# A nanobody against a ubiquitin Mut7-C domain-containing protein

The starting design was a 125-residue nanobody modelled against a ubiquitin Mut7-C domain-containing protein, or possibly one domain of it, from an Anaerolineae bacterium. Structures and outcomes here were all computed, and no affinity was measured.

Target sequence: MQKVSEVEVTFQLHTILQVQTPNGRITALRHRMVNGQSIEDALQDLGIQISPEETLIVVNRQNVGVDYQPKDGDVIHLIPAIAGG

Starting design: QVQLVESGGGSVQAGGSLRLSCAASGSTSSIISMGWFRQAPGKEREGVAALYRRSGFTYYANSVKGRFTVSLDNAKNTVYLQMNSLKPEDTALYYCAADAPRDLSGDVLYYDYYWGQGTQVTVSA

Here is the predicted structure of the unmutated complex.
């Protein structure tokens, strides 16, 4: 029995991950994912390149890995880490 | 900025096969996925199959797994749906969809579907 095939998420881009365009800065992406897609899949599809060892991924105030599968309404924070630099 | 044109619909008897095609034009480089939805009369539109261009991730509704196959020709920006072992329950208007940037509101970029006009598939018992 399959009731929900899609989840809607927001990727919140912090600091250097924010995108500068002629019409202004983009700080967030609102995107639909299908159930079963991971954050890694979504980042690849959206063209967002991160270094996992230099980027924190935070959902619901918890660090998660790139293999996390988002739930509907999740806000996924991509935060460049300072410790390496 | 994305236009989608479906083809390949028609009538077949149960157990038969059909192949749907959907050609994308316009700002096709921004498309992150292409796929198929369907809507039978009096029912909500439901996702059938999708393919994500960069990750290669595929999705199939449980009702079509093993019978339907989605594929993509990147050179032609065309997604296909091969439908085998068709059942009367597969009767519906089939829509091609492409997920791409749709709107920029403030500092938030919204991705959403572009839709084709639909192609009818009718499967008789």
């Amino acid at each position: 029995m399959q009731k929900v095939s899609e989840v809607e998420v927001t990727f919140q881009l912090h600091t250097i991950l924010q995108v500068q365009t002629p019409n202004g800065r983009i700080t967030a992406l609102r995107h639909r994912m299908v159930n079963g897609q991971s954050i890694e899949d979504a980042l690849q599809d959206l063209g967002i390149q991160i270094s996992p060892e230099e980027t924190l991924i935070v959902v619901n105030r918890q660090n998660v890995g790139v293999d996390y599968q988002p739930k509907d309404g999740d806000v996924i924070h991509l935060i460049p880490a300072i410790a390496g630099g | 900025q994305v236009q989608l044109v479906e083809s390949g619909g028609g009538s077949v008897q149960a157990g038969g096969s059909l192949r749907l095609s959907c050609a994308a034009s316009g700002s096709t480089s921004s498309i992150i996925s292409m796929g198929w939805f369907r809507q039978a009369p009096g029912k909500e539109r439901e996702g059938v199959a999708a393919l994500y261009r960069r990750s290669g991730f595929t999705y199939y509704a449980n009702s079509v797994k093993g019978r339907f196959t989605v594929s993509l020709d990147n050179a032609k920006n065309t997604v296909y749906l091969q439908m085998n072992s068709l059942k009367p329950e597969d009767t519906a208007l089939y829509y091609c969809a492409a997920d791409a940037p749709r709107d920029l509101s403030g500092d938030v970029l919204y991705y959403d579907y572009y839709w084709g006009q639909g192609t009818q598939v009718t499967v008789s018992a």

Residues are numbered sequentially along each chain, without an antibody scheme. The binder's CDR3 loop lay along an exposed target strand, forming backbone hydrogen bonds with the target's Thr27, Ala28 and Arg30. CDR2 covered the target's Val34 and Gln37 and the helix carrying Gln44 and Asp45. Every replacement was made in the binder's working design, meaning the best so far.

## 1. Tyr59Gln + Tyr111Met

Tyr59Gln + Tyr111Met left the predicted hold on the target far looser than in the starting design. Tyr59, in CDR2, had rested against the target's Ser5 and Val34, and Tyr111, in CDR3, against Leu29 and Leu46. The variant could not be placed reliably. Losing either ring may have uncovered nonpolar surface.

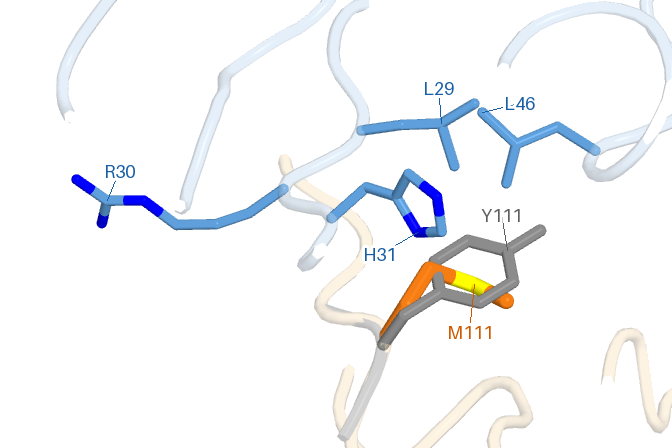
Tyr111Met near the target's Leu29, Arg30, His31 and Leu46, with the old side chain gray, the new one orange and target residues blue. Dashes in these pictures mark polar contacts in a single prediction; the description keeps to bonds found in a majority of the models.

## 2. Leu109Phe

The predicted affinity of the Leu109Phe variant came out far behind the working design's. Leu109, in CDR3, had nestled against the target's Ile26 and Leu29 while its backbone paired with Ala28 and Arg30. No dependable pose emerged. Phenylalanine is also hydrophobic, so its shape was the likelier problem.

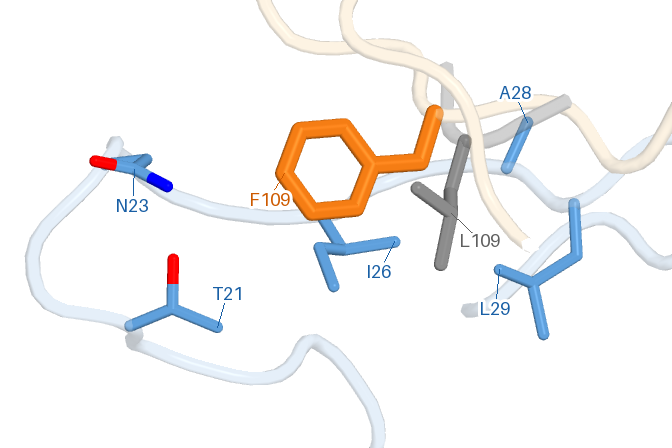
Leu109Phe beside the target's Ile26, Ala28 and Leu29.

## 3. Leu109Gly

On this prediction, Leu109Gly made binding much weaker, and the binder's position became uncertain. Glycine leaves no side chain to meet the target's Ile26 and Leu29, and its flexibility may also have undermined the strand pairing.

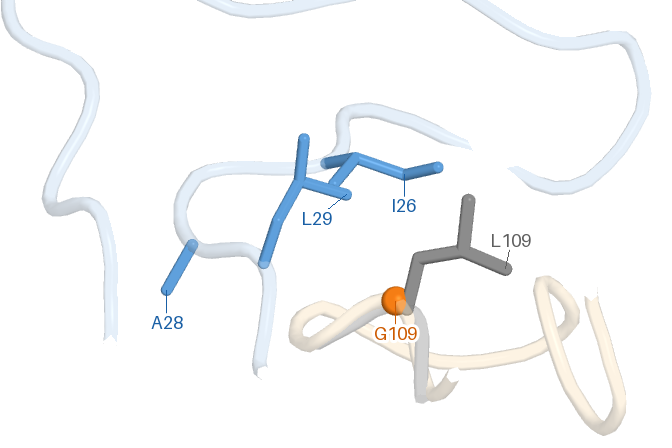
Leu109Gly with the target's Ile26, Ala28 and Leu29.

## 4. Tyr52Phe + Ser55Trp

What Tyr52Phe + Ser55Trp produced was far weaker predicted binding, without a trustworthy pose. In CDR2, Tyr52 had touched the target's Val34, Gln37 and Asp45, and Ser55 had hydrogen-bonded to Asp45. Both hydroxyls disappeared, and tryptophan may have crowded the helix, but these effects could not be separated.

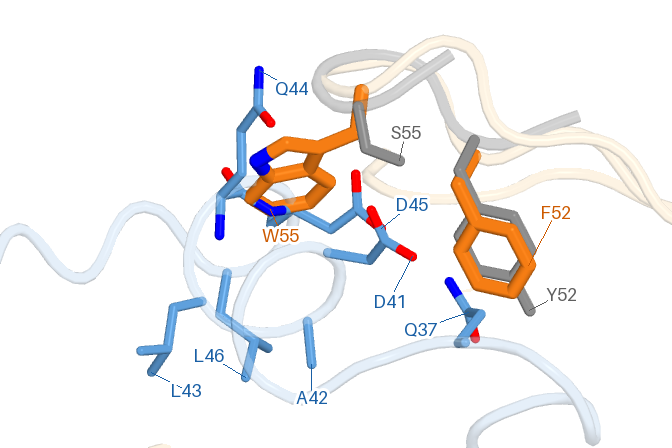
Ser55Trp and Tyr52Phe, laid onto the earlier design's pose, near the target's Gln37, Gln44 and Asp45.

## 5. Asp107Asn + Leu109Trp

The computed effect of Asp107Asn + Leu109Trp on binding was strongly unfavorable. Asp107, in CDR3, had hydrogen-bonded to the target's Thr27, and the variant had no reliable placement. Tryptophan's bulk at 109 was a plausible cause, given the phenylalanine result, though the lost charge could also have mattered.

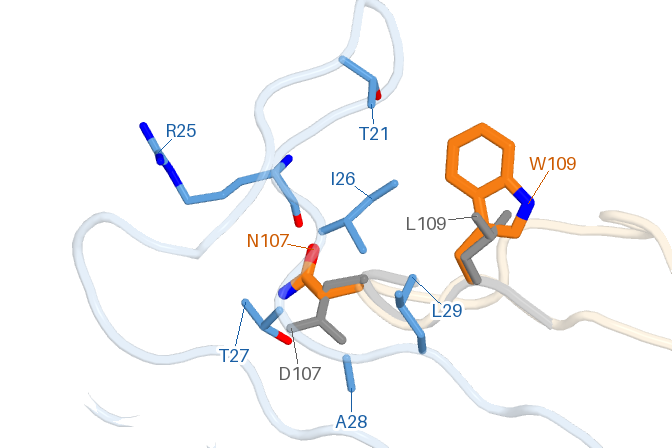
Leu109Trp and Asp107Asn along the target's Ile26, Thr27, Ala28 and Leu29.

## 6. Asp112Ala

Asp112Ala left the modelled grip far looser than the working design's. Alanine could not reproduce the salt bridge between this CDR3 aspartate and the target's Arg32. No convincing complex formed, suggesting that the charge pair helped anchor the loop.

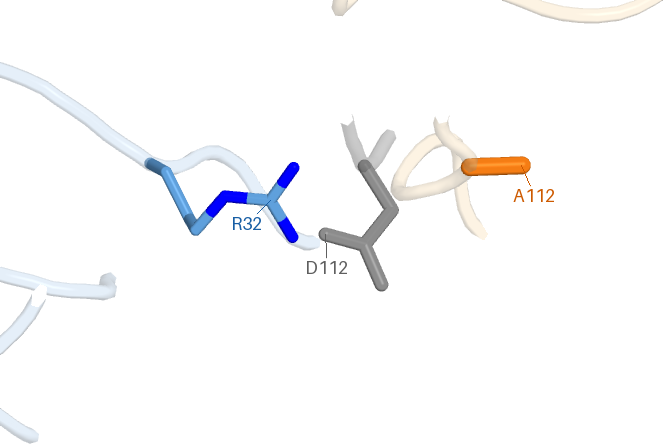
Asp112Ala opposite the target's Arg32.

## 7. Asp107Asn + Leu109Asn

In predicted affinity, Asp107Asn + Leu109Asn fell far behind, with no settled pose. Asparagine is near leucine in size, but its polar amide probably suited the target's Ile26 and Leu29 poorly. The contribution of Asn107 again remained unknown.

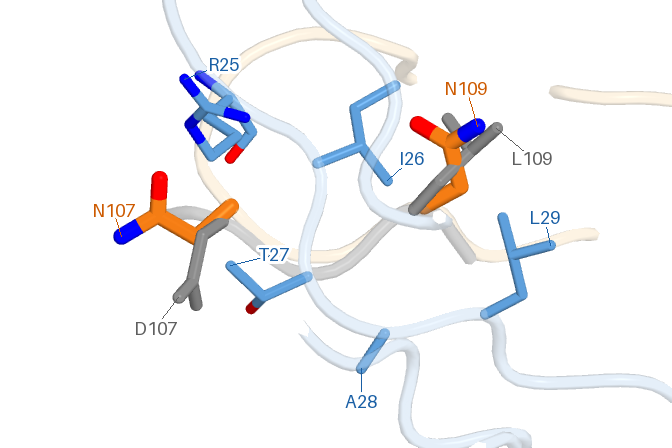
Asp107Asn and Leu109Asn near the target's Ile26, Thr27, Ala28 and Leu29.

## 8. Tyr59Phe + Leu109Ile

By the prediction, Tyr59Phe + Leu109Ile weakened binding greatly. Ile109 kept leucine's partners and backbone bonds, while Phe59 stayed against the target's Val34 and exchanged Ser5 for Met1. These modest contact changes did not explain so large a loss.

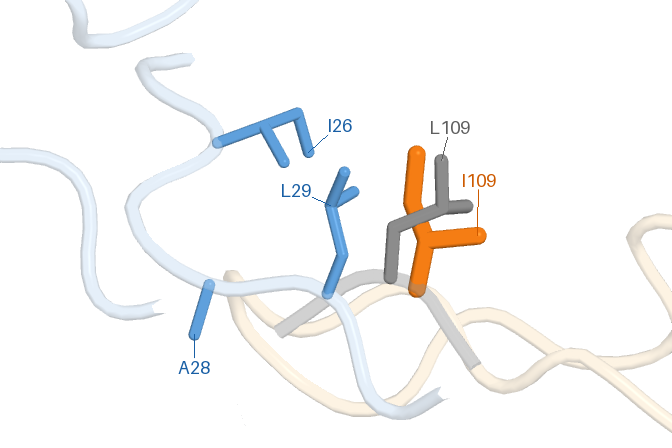
Leu109Ile against the target's Ile26, Ala28 and Leu29.

## 9. Phe57Leu + Tyr110Leu

Phe57Leu + Tyr110Leu produced weaker predicted binding. In CDR2, Phe57 had covered the target's Val34 and Gln37, whereas leucine only grazed Gln37. In CDR3, Leu110 still met the target's Arg30. The binder shifted, losing Ser55's contact with Gln44 and Asp107's backbone bond to Ala28. Reduced coverage at 57 may have contributed, although neither replacement was tested alone.

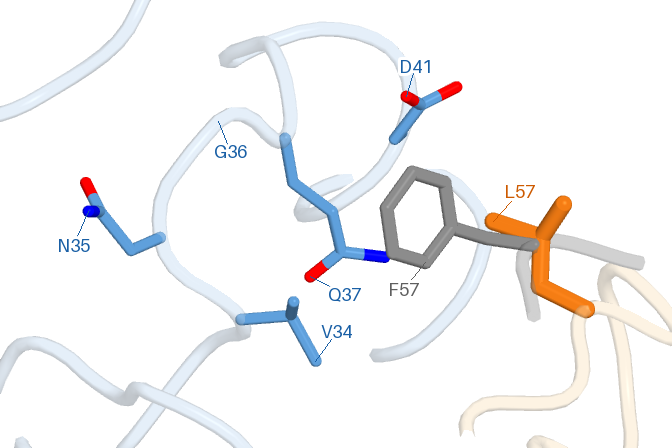
Phe57Leu near the target's Val34, Gly36 and Gln37.

## 10. Leu109Tyr

The expected effect of Leu109Tyr on binding was heavily unfavorable, and no reliable pose was found. As with phenylalanine, a rigid ring apparently could not take leucine's place against the target's Ile26 and Leu29.

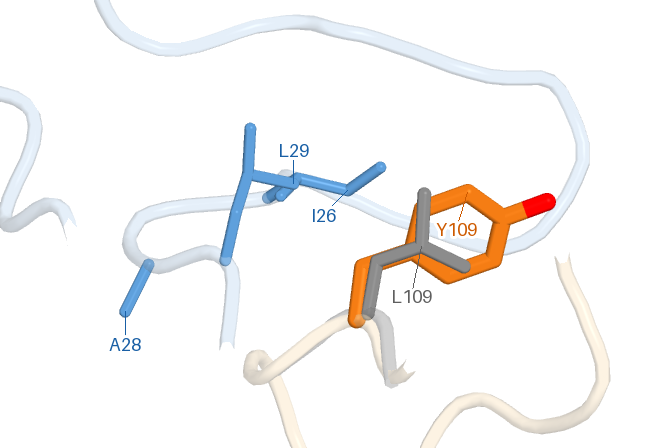
Leu109Tyr beside the target's Ile26, Ala28 and Leu29.

## 11. Tyr59Glu

Tyr59Glu loosened the predicted hold considerably. Glutamate touched the target's Val4 instead of Ser5 and Val34, and the binder moved, taking its Ser55 away from the target's Gln44. A charged side chain was probably a poor substitute for a ring covering valine.

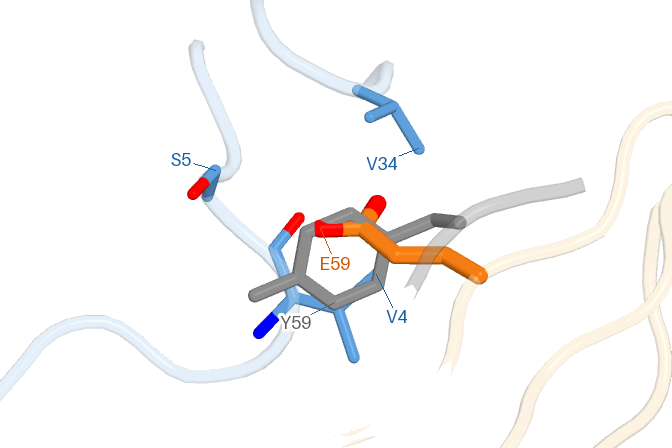
Tyr59Glu with the target's Val4, Ser5 and Val34.

## 12. Val108Gln + Asp112Glu

The computed affinity of Val108Gln + Asp112Glu came out far behind, with the pose unresolved. Val108, in CDR3, had lain against the target's Ala28. Glutamine may have suited that nonpolar contact less well, or the longer glutamate may have misaligned the salt bridge to the target's Arg32.

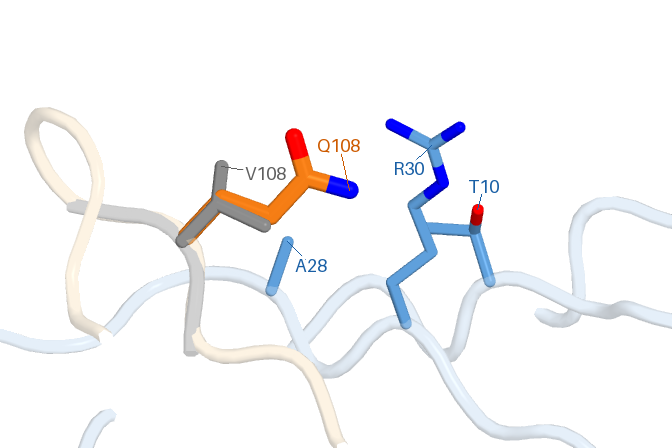
Val108Gln near the target's Thr10, Ala28 and Arg30.

## 13. Asp107Thr

On this prediction, Asp107Thr made binding stronger, and the variant became the working design. Threonine kept the backbone pairing with the target's Thr27 and Ala28 and the additional hydrogen bond to Thr27, and it gained contact with Arg25. Its branched side chain favors strand conformations, which may have steadied the pairing.

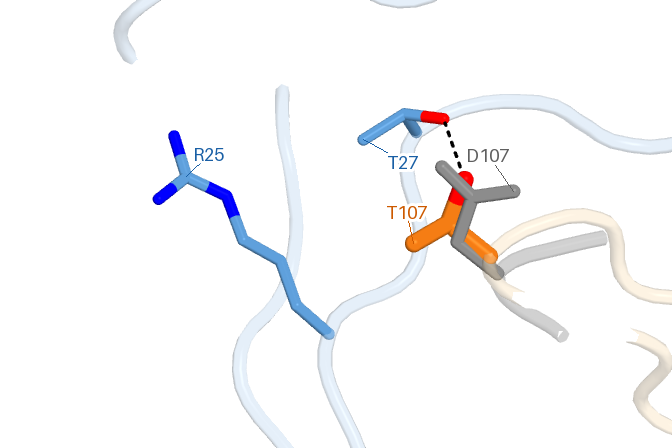
Asp107Thr beside the target's Arg25 and Thr27.

## 14. Arg54Asn

What Arg54Asn gave, relative to the Thr107 design, was weaker predicted binding. Arg54, in CDR2, had lain across the target's Gln44 and Asp45. Asparagine hydrogen-bonded to both backbones but no longer rested on Asp45, and the binder's Tyr59 lost the target's Ser5. The new bonds perhaps failed to offset the reduced coverage in this design.

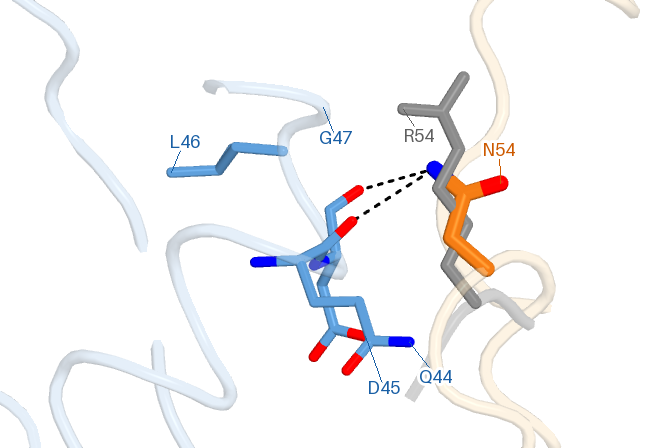
Arg54Asn near the target's Gln44, Asp45, Leu46 and Gly47.

## 15. Asp99Asn + Tyr113Trp

The predicted effect of Asp99Asn + Tyr113Trp on binding was strongly favorable, and both CDR3 replacements joined Thr107 in the working design. Asp99 had only brushed the target's His31 and Arg32, whereas asparagine, whose amide can donate hydrogen bonds, bonded to the Arg32 backbone. Trp113 kept tyrosine's hydrogen bond to the target's Glu6 and contact with Arg32, and its larger ring reached Val34.

Elsewhere, the binder's framework residues Phe37 and Gly47 engaged the target's Glu6 and Ser5, respectively. The binder's Tyr52 bonded to the Val34 backbone, while its Ile32 lost His31. The interface seemed to have closed more fully, but neither replacement could be credited alone.

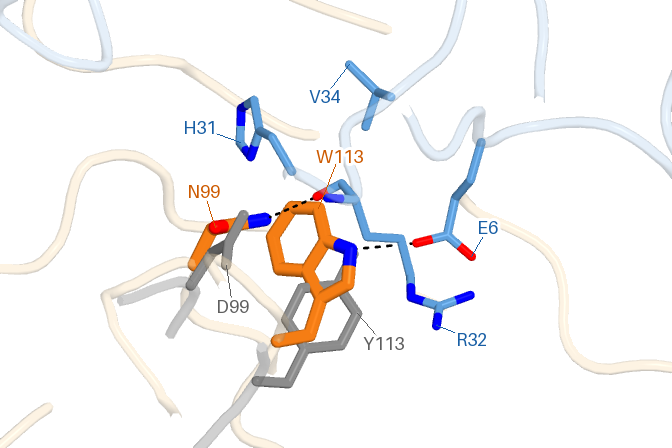
Tyr113Trp and Asp99Asn around the target's Glu6, His31, Arg32 and Val34.

## 16. Tyr59Asn + Tyr110Glu

Tyr59Asn + Tyr110Glu left the modelled hold far looser than the new working design's, with no dependable pose. The rings lying against the target's Ser5 and Val34, and against Arg30, were both gone. Any attraction between Glu110 and Arg30 apparently did not compensate.

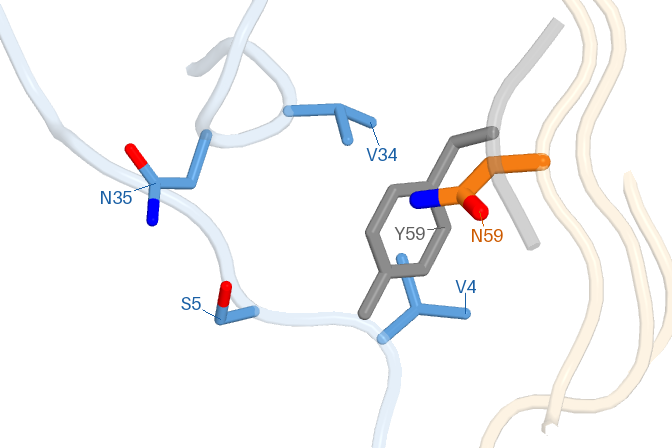
Tyr59Asn near the target's Val4, Ser5, Val34 and Asn35.

## 17. Arg54Asn + Tyr110Trp

The predicted affinity of Arg54Asn + Tyr110Trp came out about even, so the working design stayed. Asn54 bonded to the target's Gln44 but lost Asp45, while Trp110 kept Arg30 and added Glu8. The larger ring may have offset a loss at 54, though the surrounding design had changed since Arg54Asn was tried alone.

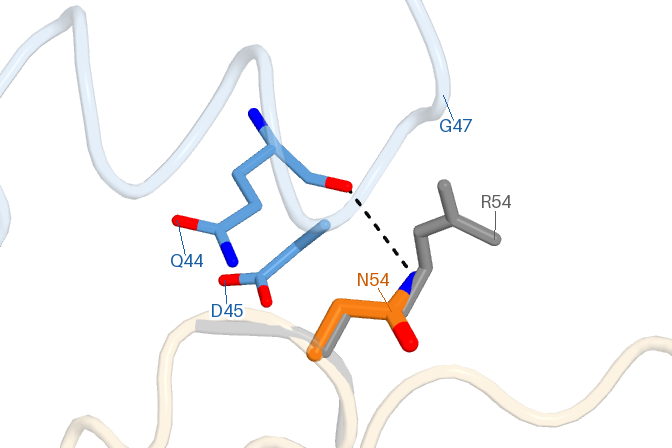
Arg54Asn beside the target's Gln44, Asp45 and Gly47.

## The final design and what the target wants

The best design came from variant 15 and carried Asp99Asn + Asp107Thr + Tyr113Trp. It had a confidently modelled interface and far stronger predicted binding than the start.

Final design: QVQLVESGGGSVQAGGSLRLSCAASGSTSSIISMGWFRQAPGKEREGVAALYRRSGFTYYANSVKGRFTVSLDNAKNTVYLQMNSLKPEDTALYYCAANAPRDLSGTVLYYDWYWGQGTQVTVSA

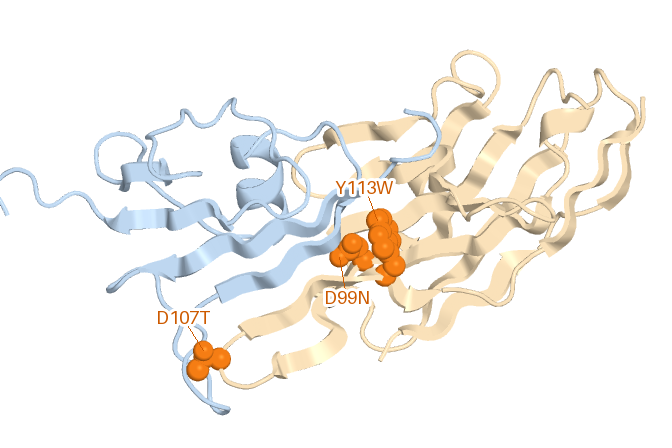
The whole final complex, with the target pale blue, the binder pale orange and side chains differing from the start as orange spheres.

The predictions favored a CDR3 paired with the target backbone from Thr27 to Arg32. Along it, they preferred threonine at binder position 107, leucine at 109 against the target's Ile26 and Leu29, and aspartate at 112 opposite Arg32. Asn99 and Trp113 were favored together, offering hydrogen-bond donors and a broad ring near the target's Arg32, Glu6 and Val34.

In CDR2, they favored Tyr59 over the target's Val34 and, less firmly, Arg54 against the helix. Support for keeping the binder's Tyr52, Ser55, Phe57, Val108, Tyr111 and a ring at 110 came only from paired replacements. The clearest things to avoid were an aromatic ring or glycine at 109, glutamate at 59, and removal of the acid at 112.